# Teaching a two-helix minibinder to fit a helix-hairpin-helix domain

The target is a DNA polymerase helix-hairpin-helix motif domain-containing protein from a Mycoplasma species, and the binder is a small protein that meets it with two helices.

Target sequence: MSRGFKFRNIDIYRSLEKTFILHEDNESLIIPLMAIDGLGEQVAKNIVVEREKGSFISEKDFIDRTKINKTQLGKLKALDILNFN

Starting binder sequence: SRRKLFEKRARELVRENRKVLEEFIERRAREEGDENPRERLEELLRQAREVAREQLERAAAAQ

Co-folded model of the target and the binder:
Amino acid sequence: MSRGFKFRNIDIYRSLEKTFILHEDNESLIIPLMAIDGLGEQVAKNIVVEREKGSFISEKDFIDRTKINKTQLGKLKALDILNFN
Amino acid sequence: SRRKLFEKRARELVRENRKVLEEFIERRAREEGDENPRERLEELLRQAREVAREQLERAAAAQ
Repeated sequence: MSRGFKFRNIDIYRSLEKTFILHEDNESLIIPLMAIDGLGEQVAKNIVVEREKGSFISEKDFIDRTKINKTQLGKLKALDILNFN
Repeated sequence: SRRKLFEKRARELVRENRKVLEEFIERRAREEGDENPRERLEELLRQAREVAREQLERAAAAQ
């Protein structure tokens, strides 16, 4: 029986605002967006809602749809979790 | 200290996840025949708090 649990990095297209998600392997969990200090609940909610409408195609598109501010955006960039396409 | 601040925030975040984490443990216990799911839940909660604290610190350092 495994003692450890596997935690997967925050994923802009999969993570929920405040809730861990059970990964399909039934052994790992995806970390919530609000484990990013300073992101804010509204921006996290916007990310989750907007990604369902279609992927983010550019940084400008991401900013426009999520209302993320410069400081928050810089954090996402530094954490290397932004993907556009 | 900043570590204690992030530990507090991590506990708050994980507290809101207790139900989901319990369901995860119950599912695995059912599949694997785990005899001590409560002990596994407590370990999961501890690890989740540590992971959340680490992510909060990483994000704060990214400023």

Helix-hairpin-helix motifs are best known for binding DNA. The site used here combines loops around Arg3 to Phe5, Lys18 to Leu22 and Ile31 to Asp37, short strands holding Phe7 and Leu29, and helical residues such as Ala35 and Leu79. It is largely greasy, with charges at its edges: Arg3, Lys18 and Lys75 are positive, Glu27 and Asp37 negative.

In the starting model, the binder's first helix runs past Asp37, Lys18, Phe20 and Leu29, with Phe24 reaching a pocket lined by Phe5, Leu22 and Leu29. Its second helix covers Arg3, Phe5, Phe7, Ala35 and Asp37. All the structures and binding effects below are computed estimates, and only experiments could confirm them.

Each trial altered the best design so far, called the template.

## 1. p.Leu21Phe

Position 21 lies on the binder's first helix, where Leu21 touched the target's Leu29. The change put a larger aromatic side chain there.

Our calculations indicated that p.Leu21Phe favored complex formation with the target. Phe21 kept the contact with Leu29 and added one with Phe20, while the binder's Arg27 gained a hydrogen bond to Asn26. Contacts from Val20 to Thr19 and from Gln63 to Lys75 were lost. The likely reason is that a bigger hydrophobic side chain covers more of this greasy patch. Phe21 entered the template.

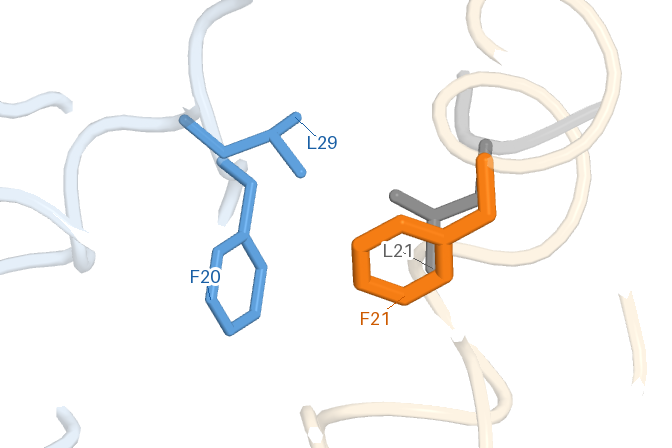
Close-up of p.Leu21Phe, with the old side chain in gray, the new one in orange and the target's Phe20 and Leu29 in blue. Only one of the repeated predictions is pictured each time, with dashes for its possible hydrogen bonds; the text goes by what most predictions agree on, which may be fewer bonds.

## 2. p.Phe21Ala + p.Arg58Gln

Two changes came together. Phe21 touched the target's Phe20 and Leu29, and Arg58, on the second helix, lay against Leu79.

With p.Phe21Ala + p.Arg58Gln, the binder was predicted to hold the target far less firmly. The model moved it to a different pose, in which Ala21 met Phe7, Phe20 and Ile31 and Gln58 had no lasting contact. Alanine offers much less hydrophobic surface than phenylalanine, which may have contributed, but the pair cannot be separated here. The template was unchanged.

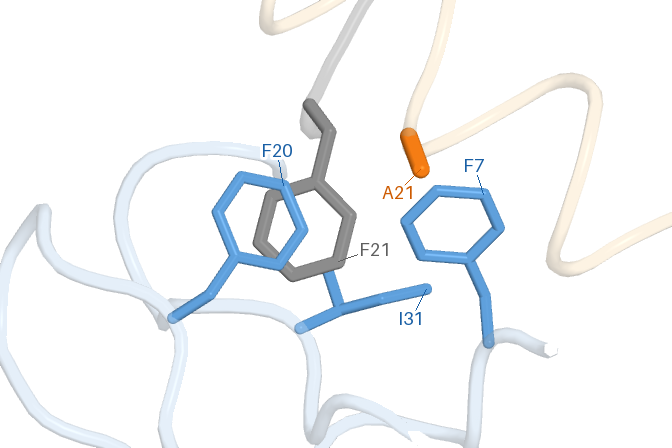
Close-up of p.Phe21Ala, with the old binder laid onto the new pose and the target's Phe7, Phe20 and Ile31 drawn.

## 3. p.Phe21Asp

This trial altered position 21 alone, replacing the aromatic ring beside Phe20 and Leu29 with a short, negatively charged side chain.

Within the binder, the p.Phe21Asp change was predicted to decrease its affinity for the target by a wide margin. The pose shifted again, and Asp21 was left without a lasting target contact. A charged group is probably a poor match for the hydrophobic surface that Phe21 had covered. Phe21 stayed.

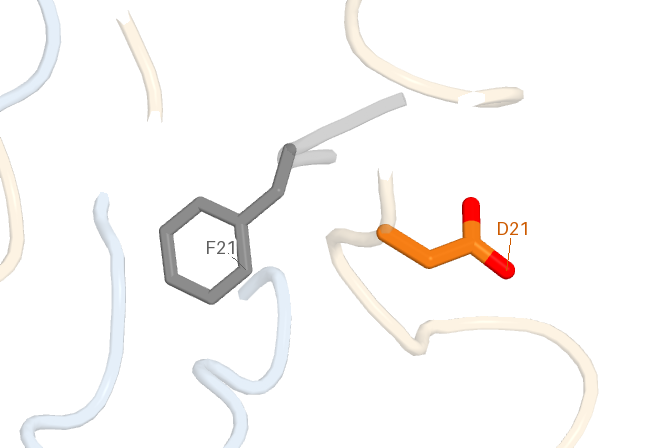
Close-up of p.Phe21Asp, with the old binder laid onto the new pose and no target residue near enough to be drawn.

## 4. p.Gln47Glu

Gln47, on the second helix, touched the target's Arg3 and Phe5, and its side chain hydrogen-bonded to the backbone of both. The change kept nearly the same size but added a negative charge.

Should the binder carry p.Gln47Glu, its affinity for the target is expected to rise. Glu47 kept a hydrogen bond to the backbone of Phe5 and touched Gly4, while the neighboring Glu43 of the binder formed a salt bridge with Arg3. Extra negative charge near the positive Arg3 may have helped. Glu47 joined Phe21 in the template.

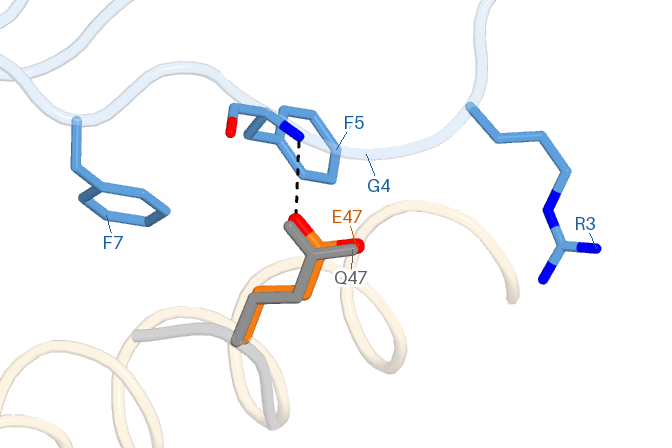
Close-up of p.Gln47Glu, with the target's Arg3, Gly4, Phe5 and Phe7 drawn.

## 5. p.Ala48Ile

Ala48, the next residue on the second helix, rested against the target's Phe7. Isoleucine is also hydrophobic, but considerably bulkier.

Under p.Ala48Ile, the predicted affinity of this binder moved sharply downward. The model no longer settled on a dependable placement, so no new contacts can be read from it. The small alanine may sit where there is little room for a branched side chain. Ala48 was retained.

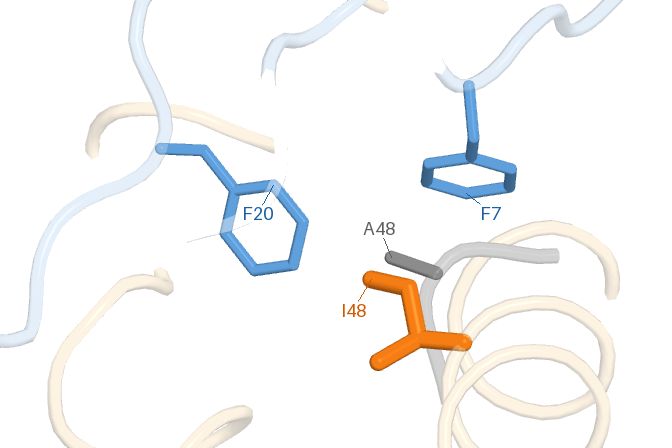
Close-up of p.Ala48Ile, with the target's Phe7 and Phe20 drawn.

## 6. p.Ile25Tyr

Ile25, on the first helix, touched the target's Phe5. Tyrosine brought a larger aromatic ring with a polar hydroxyl group.

Our calculations indicated that p.Ile25Tyr strongly disfavored complex formation with the target. The complex again lacked a reliable pose, leaving the fate of the Phe5 contact unknown. Tyrosine's added size or polarity may be unwelcome here, though the model cannot say which. Ile25 remained.

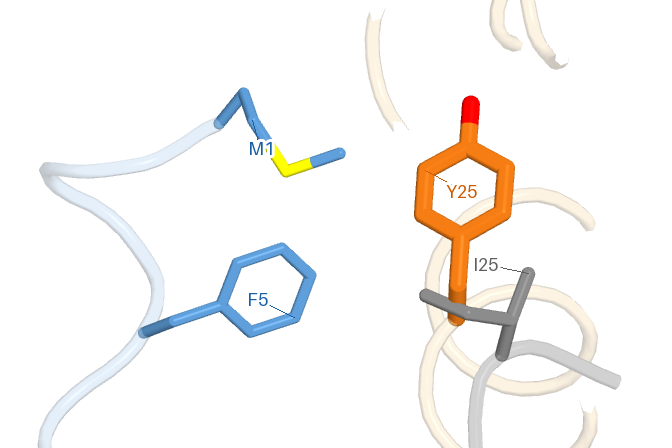
Close-up of p.Ile25Tyr, with the target's Met1 and Phe5 drawn.

## 7. p.Arg9Met

Near the start of the first helix, Arg9 formed a salt bridge with the target's Asp37. Methionine is a flexible, uncharged replacement.

With p.Arg9Met, the binder was predicted to hold the target about as firmly. Met9 kept only a marginal contact with Asp37, and the salt bridge between the binder's Glu43 and Arg3 also disappeared. The Arg9 bridge therefore seems to add little in the model, perhaps because it sits at the charged edge of the site. With no gain predicted, the template kept Arg9.

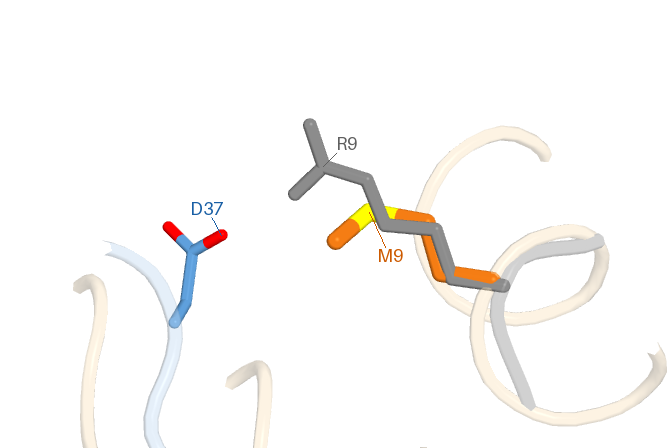
Close-up of p.Arg9Met, with the target's Asp37 drawn.

## 8. p.Phe24Gln

Phe24, on the first helix, was among the most embedded residues of the binder, touching the target's Phe5, Leu22, Asn26, Glu27 and Leu29. Glutamine replaced its ring with a polar amide.

Within the binder, the p.Phe24Gln change was predicted to decrease its affinity for the target greatly. No trustworthy arrangement of the complex emerged, so there are no new contacts to compare. A polar side chain probably cannot replace the hydrophobic cover that phenylalanine gave to Phe5, Leu22 and Leu29. Phe24 stayed in place.

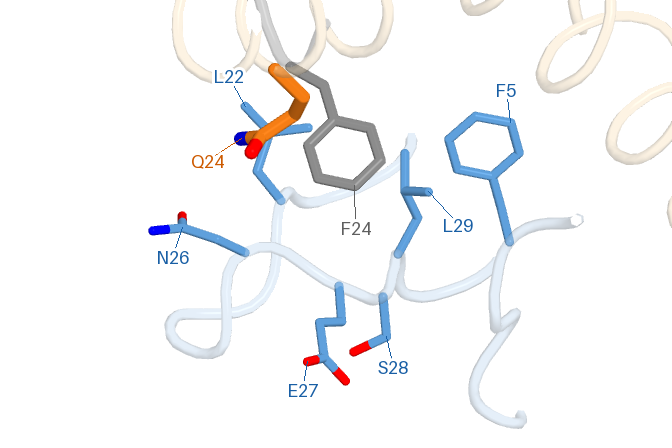
Close-up of p.Phe24Gln, with the variant laid onto the earlier design's pose and the target's Phe5, Leu22, Asn26, Glu27, Ser28 and Leu29 drawn.

## 9. p.Glu32Arg + p.Leu56Phe

Glu32, late in the first helix, had no lasting target contact. Leu56, on the second helix, touched Ala35 and Asp37 and shared a backbone-to-backbone hydrogen bond with Ala35.

Should the binder carry p.Glu32Arg + p.Leu56Phe, its affinity for the target is expected to rise. Arg32 formed a salt bridge with Glu27. Phe56 still touched Ala35 and Asp37, although the backbone hydrogen bond was no longer seen. Elsewhere, Leu13 and Val20 now reached Phe20, while Glu43 lost its bridge to Arg3. Opposite charges at Arg32 and Glu27 and a larger hydrophobic side chain at 56 are both plausible contributors, but their shares are unknown. Both changes entered the template.

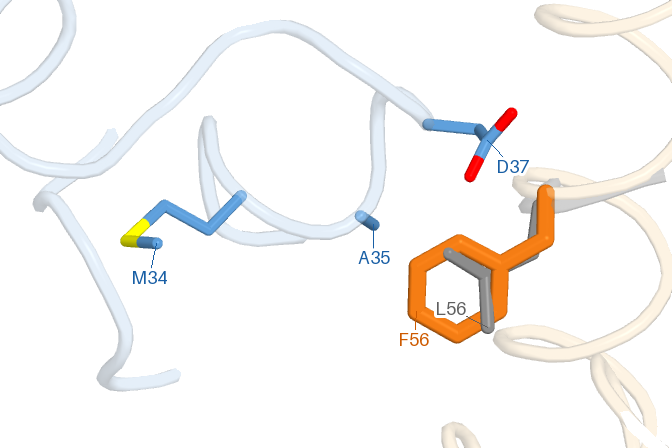
Close-up of p.Leu56Phe, with the target's Met34, Ala35 and Asp37 drawn.

## 10. p.Arg27Val + p.Glu47Leu

Arg27, on the first helix, lay against the target's Leu22. Glu47 touched Arg3 and Phe5 and hydrogen-bonded through its side chain to the backbone of Gly4 and Phe5. Both became hydrophobic.

Under p.Arg27Val + p.Glu47Leu, the predicted affinity of this binder hardly moved. Val27 touched Asn26 instead, and Leu47 met Phe5 and Phe7. The binder's Glu54 lost a salt bridge with Arg3. New hydrophobic contact at Phe7 may have offset the lost polar ones. The template stood as before.

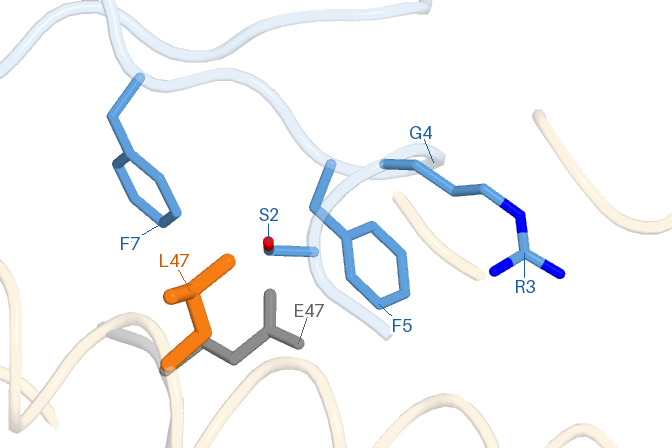
Close-up of p.Glu47Leu, with the target's Ser2, Arg3, Gly4, Phe5 and Phe7 drawn.

## 11. p.Gln55Tyr + p.Ala59Ile

Both positions are on the second helix. Gln55 touched the target's Ile31 and Ala35, and Ala59 touched Ile36 and Asp37. The replacements were both larger.

Our calculations indicated that p.Gln55Tyr + p.Ala59Ile disfavored complex formation with the target. Yet Tyr55 gained a hydrogen bond to Asn9 and contacts with Ile10 and Leu79, while Ile59 reached Lys75 and Leu79 but left Asp37. The contacts do not explain the predicted loss, and neither change can be singled out. Gln55 and Ala59 were kept.

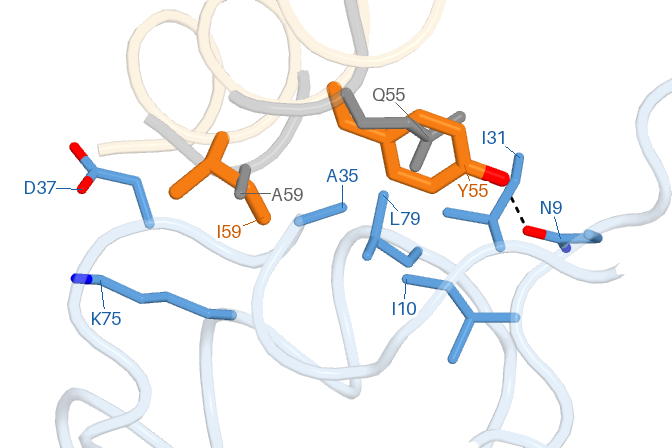
Close-up of p.Gln55Tyr + p.Ala59Ile, with the target's Asn9, Ile10, Ile31, Ala35, Asp37, Lys75 and Leu79 drawn.

## 12. p.Arg32Glu + p.Glu39Ala

Arg32 held its salt bridge with the target's Glu27, while Glu39, on the second helix, had no lasting target contact. The first change reversed a charge and the second removed one.

With p.Arg32Glu + p.Glu39Ala, the binder was predicted to hold the target about as firmly. Neither new residue made a lasting contact, and the binder's Arg28 lost its touch on Phe5. The Arg32 bridge may be worth little, unless losing Glu39 compensated for it. Arg32 and Glu39 remained.

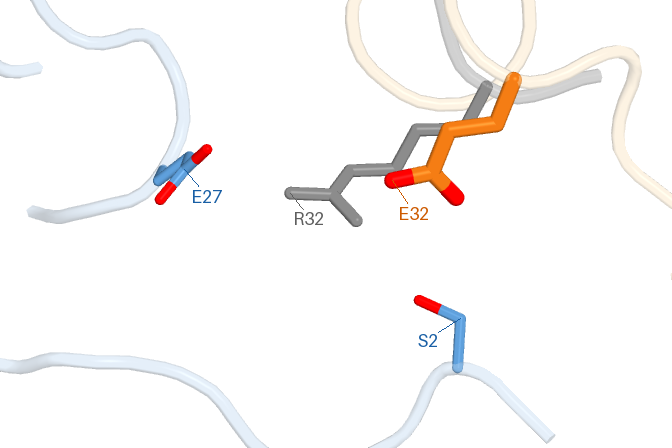
Close-up of p.Arg32Glu, with the target's Ser2 and Glu27 drawn.

## 13. p.Asn17Gln

Asn17, on the first helix, used its side chain to hydrogen-bond to the backbone of the target's Lys18 and Phe20, and also touched Thr19. Glutamine carries the same amide on a longer side chain.

Within the binder, the p.Asn17Gln change was predicted to decrease its affinity for the target severely. The model found no stable placement, so the fate of those hydrogen bonds is unclear. Since the chemical group is the same, the extra length is the likely problem. Asn17 was kept.

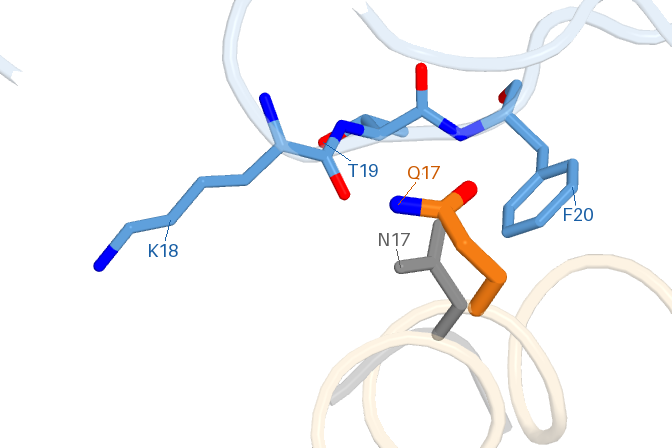
Close-up of p.Asn17Gln, with the variant laid onto the earlier design's pose and the target's Lys18, Thr19 and Phe20 drawn.

## 14. p.Gln55His

Here position 55 changed alone. Gln55 touched the target's Ile31 and Ala35, and histidine put a ring in its place.

Should the binder carry p.Gln55His, its affinity for the target is expected to fall. His55 nevertheless kept both contacts and added Ile10, and the binder's Ala62 gained one with Lys75. Nothing in these contacts accounts for the result. Gln55 stayed.

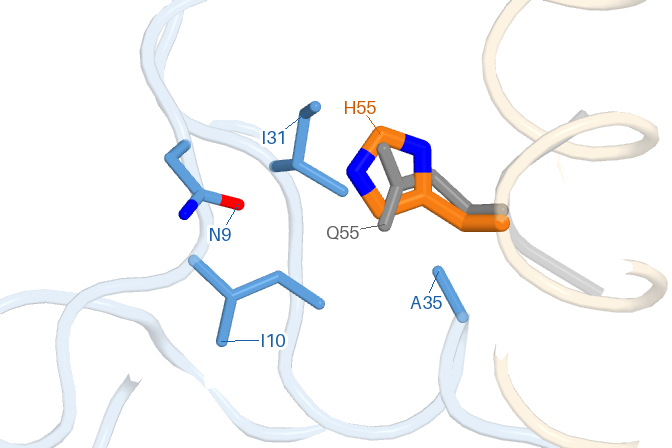
Close-up of p.Gln55His, with the target's Asn9, Ile10, Ile31 and Ala35 drawn.

## 15. p.Asn17Leu + p.Arg27Lys

Asn17 still held the backbone of Lys18 and Phe20, and Arg27 lay against Leu22. Leucine removed the amide at 17, while lysine preserved the positive charge at 27.

Under p.Asn17Leu + p.Arg27Lys, the predicted affinity of this binder moved steeply downward. Once more the complex had no dependable pose. Leucine's side chain cannot form hydrogen bonds, a probable handicap at 17, but the part played by Lys27 is unresolved. The template was left alone.

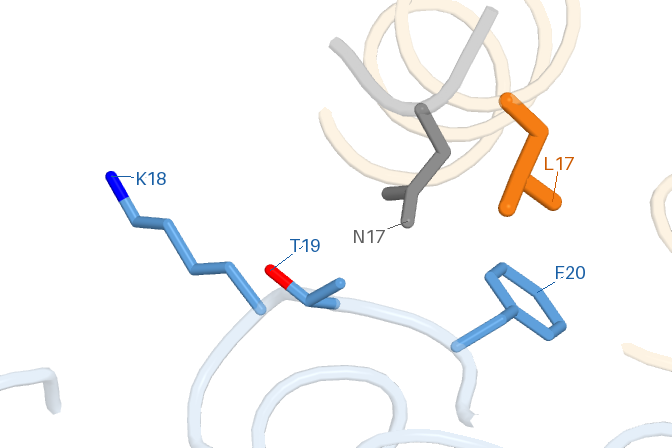
Close-up of p.Asn17Leu, with the variant laid onto the earlier design's pose and the target's Lys18, Thr19 and Phe20 drawn.

## 16. p.Glu47Leu

This change had appeared earlier beside p.Arg27Val and was now tested alone. Glu47 touched Arg3 and Phe5 and hydrogen-bonded to the backbone of Gly4 and Phe5.

Our calculations indicated that p.Glu47Leu was close to neutral toward complex formation with the target. Leu47 touched Phe5 and Phe7, and Glu54 again lost its bridge to Arg3. Hydrophobic contact seems able to stand in for the polar contacts at this position. Glu47 remained in the template.

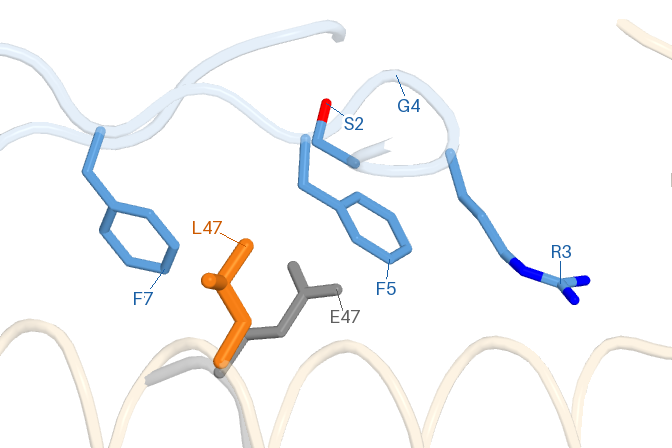
Close-up of p.Glu47Leu, with the target's Ser2, Arg3, Gly4, Phe5 and Phe7 drawn.

## 17. p.Phe56Lys

Phe56 touched the target's Ala35 and Asp37. Lysine exchanged the ring for a long, positively charged side chain.

With p.Phe56Lys, the binder was predicted to hold the target far less firmly. Lys56 did form a salt bridge with Asp37, but Arg9 lost its own, and contacts from Phe56 to Ala35 and from Ala59 to Ile36 and Asp37 vanished. The new charge pair probably did not repay the lost hydrophobic contact. Phe56 was retained.

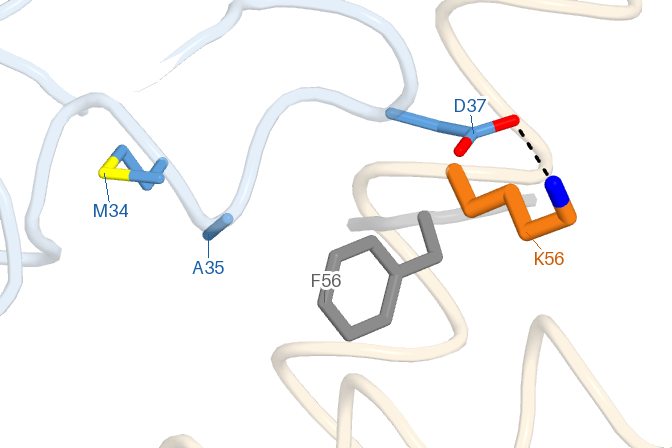
Close-up of p.Phe56Lys, with the target's Met34, Ala35 and Asp37 drawn.

## 18. p.Glu54Asp + p.Ala59Gln

Both positions lie on the second helix. Glu54 formed a salt bridge with the target's Arg3, and Ala59 touched Ile36 and Asp37.

Within the binder, the p.Glu54Asp + p.Ala59Gln change was predicted to decrease its affinity for the target drastically. Asp54, one carbon shorter, had no lasting contact. Gln59 hydrogen-bonded to the backbone of Ala35 and Asp37 and reached Lys75 and Leu79, while Phe6 lost Asp37. The missing Arg3 bridge is an unlikely sole cause, since p.Glu47Leu lost it too at little predicted cost. The template kept Glu54 and Ala59.

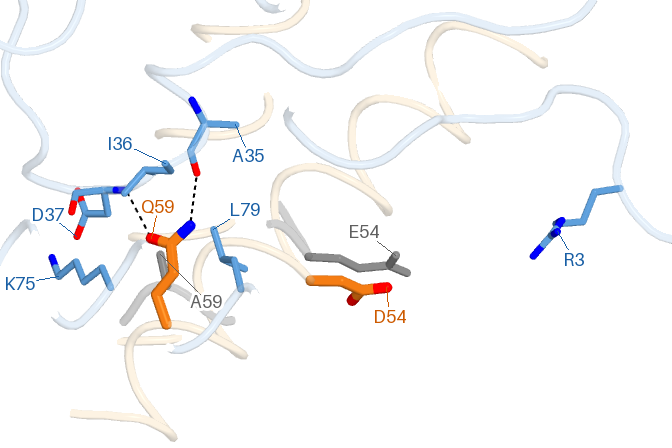
Close-up of p.Glu54Asp + p.Ala59Gln, with the target's Arg3, Ala35, Ile36, Asp37, Lys75 and Leu79 drawn.

## The final design

The best design carried p.Leu21Phe + p.Glu32Arg + p.Gln47Glu + p.Leu56Phe, and it was predicted to bind much better than the starting binder.

Final binder sequence: SRRKLFEKRARELVRENRKVFEEFIERRARERGDENPRERLEELLREAREVAREQFERAAAAQ

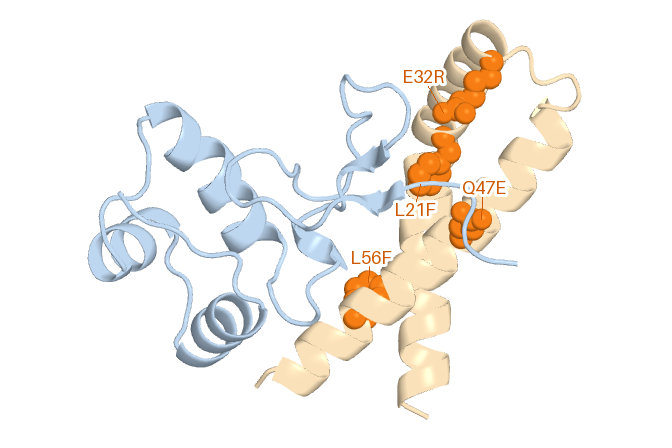
The whole final complex, with the target in pale blue, the binder in pale orange and the side chains that differ from the start as orange spheres.

## What this target wants from a binder

The predictions favor a hydrophobic core on the first helix. Position 21 wants a large aromatic side chain against Phe20 and Leu29: phenylalanine was preferred to leucine, and aspartate fared badly. Position 24 also wants phenylalanine rather than a polar residue, in the pocket formed by Phe5, Leu22 and Leu29. Isoleucine suits position 25, beside Phe5, better than tyrosine.

Position 17 calls for asparagine, whose side chain reaches the backbone of Lys18 and Phe20. Lengthening it was costly, and leucine also did badly, though alongside another change.

On the second helix, position 48 should stay small next to Phe7. Position 56 should be hydrophobic near Ala35, since lysine failed there even with a salt bridge to Asp37. Phenylalanine looks good at 56, but its edge over leucine was never separated from p.Glu32Arg. Glutamine is the safer choice at 55, where histidine was worse. Alanine is a cautious choice at 59, because its replacements were tested only in pairs.

The charged edge is more forgiving. Glutamate at 47 was favored over glutamine, but leucine did about as well as glutamate. Arg9 could become methionine at little predicted cost, and Arg32 may be similarly replaceable. The predictions therefore favor securing the hydrophobic core and the Asn17 hydrogen bonds first, and avoiding polar or charged groups in the core, added bulk at position 48, and salt bridges bought at the expense of hydrophobic contact.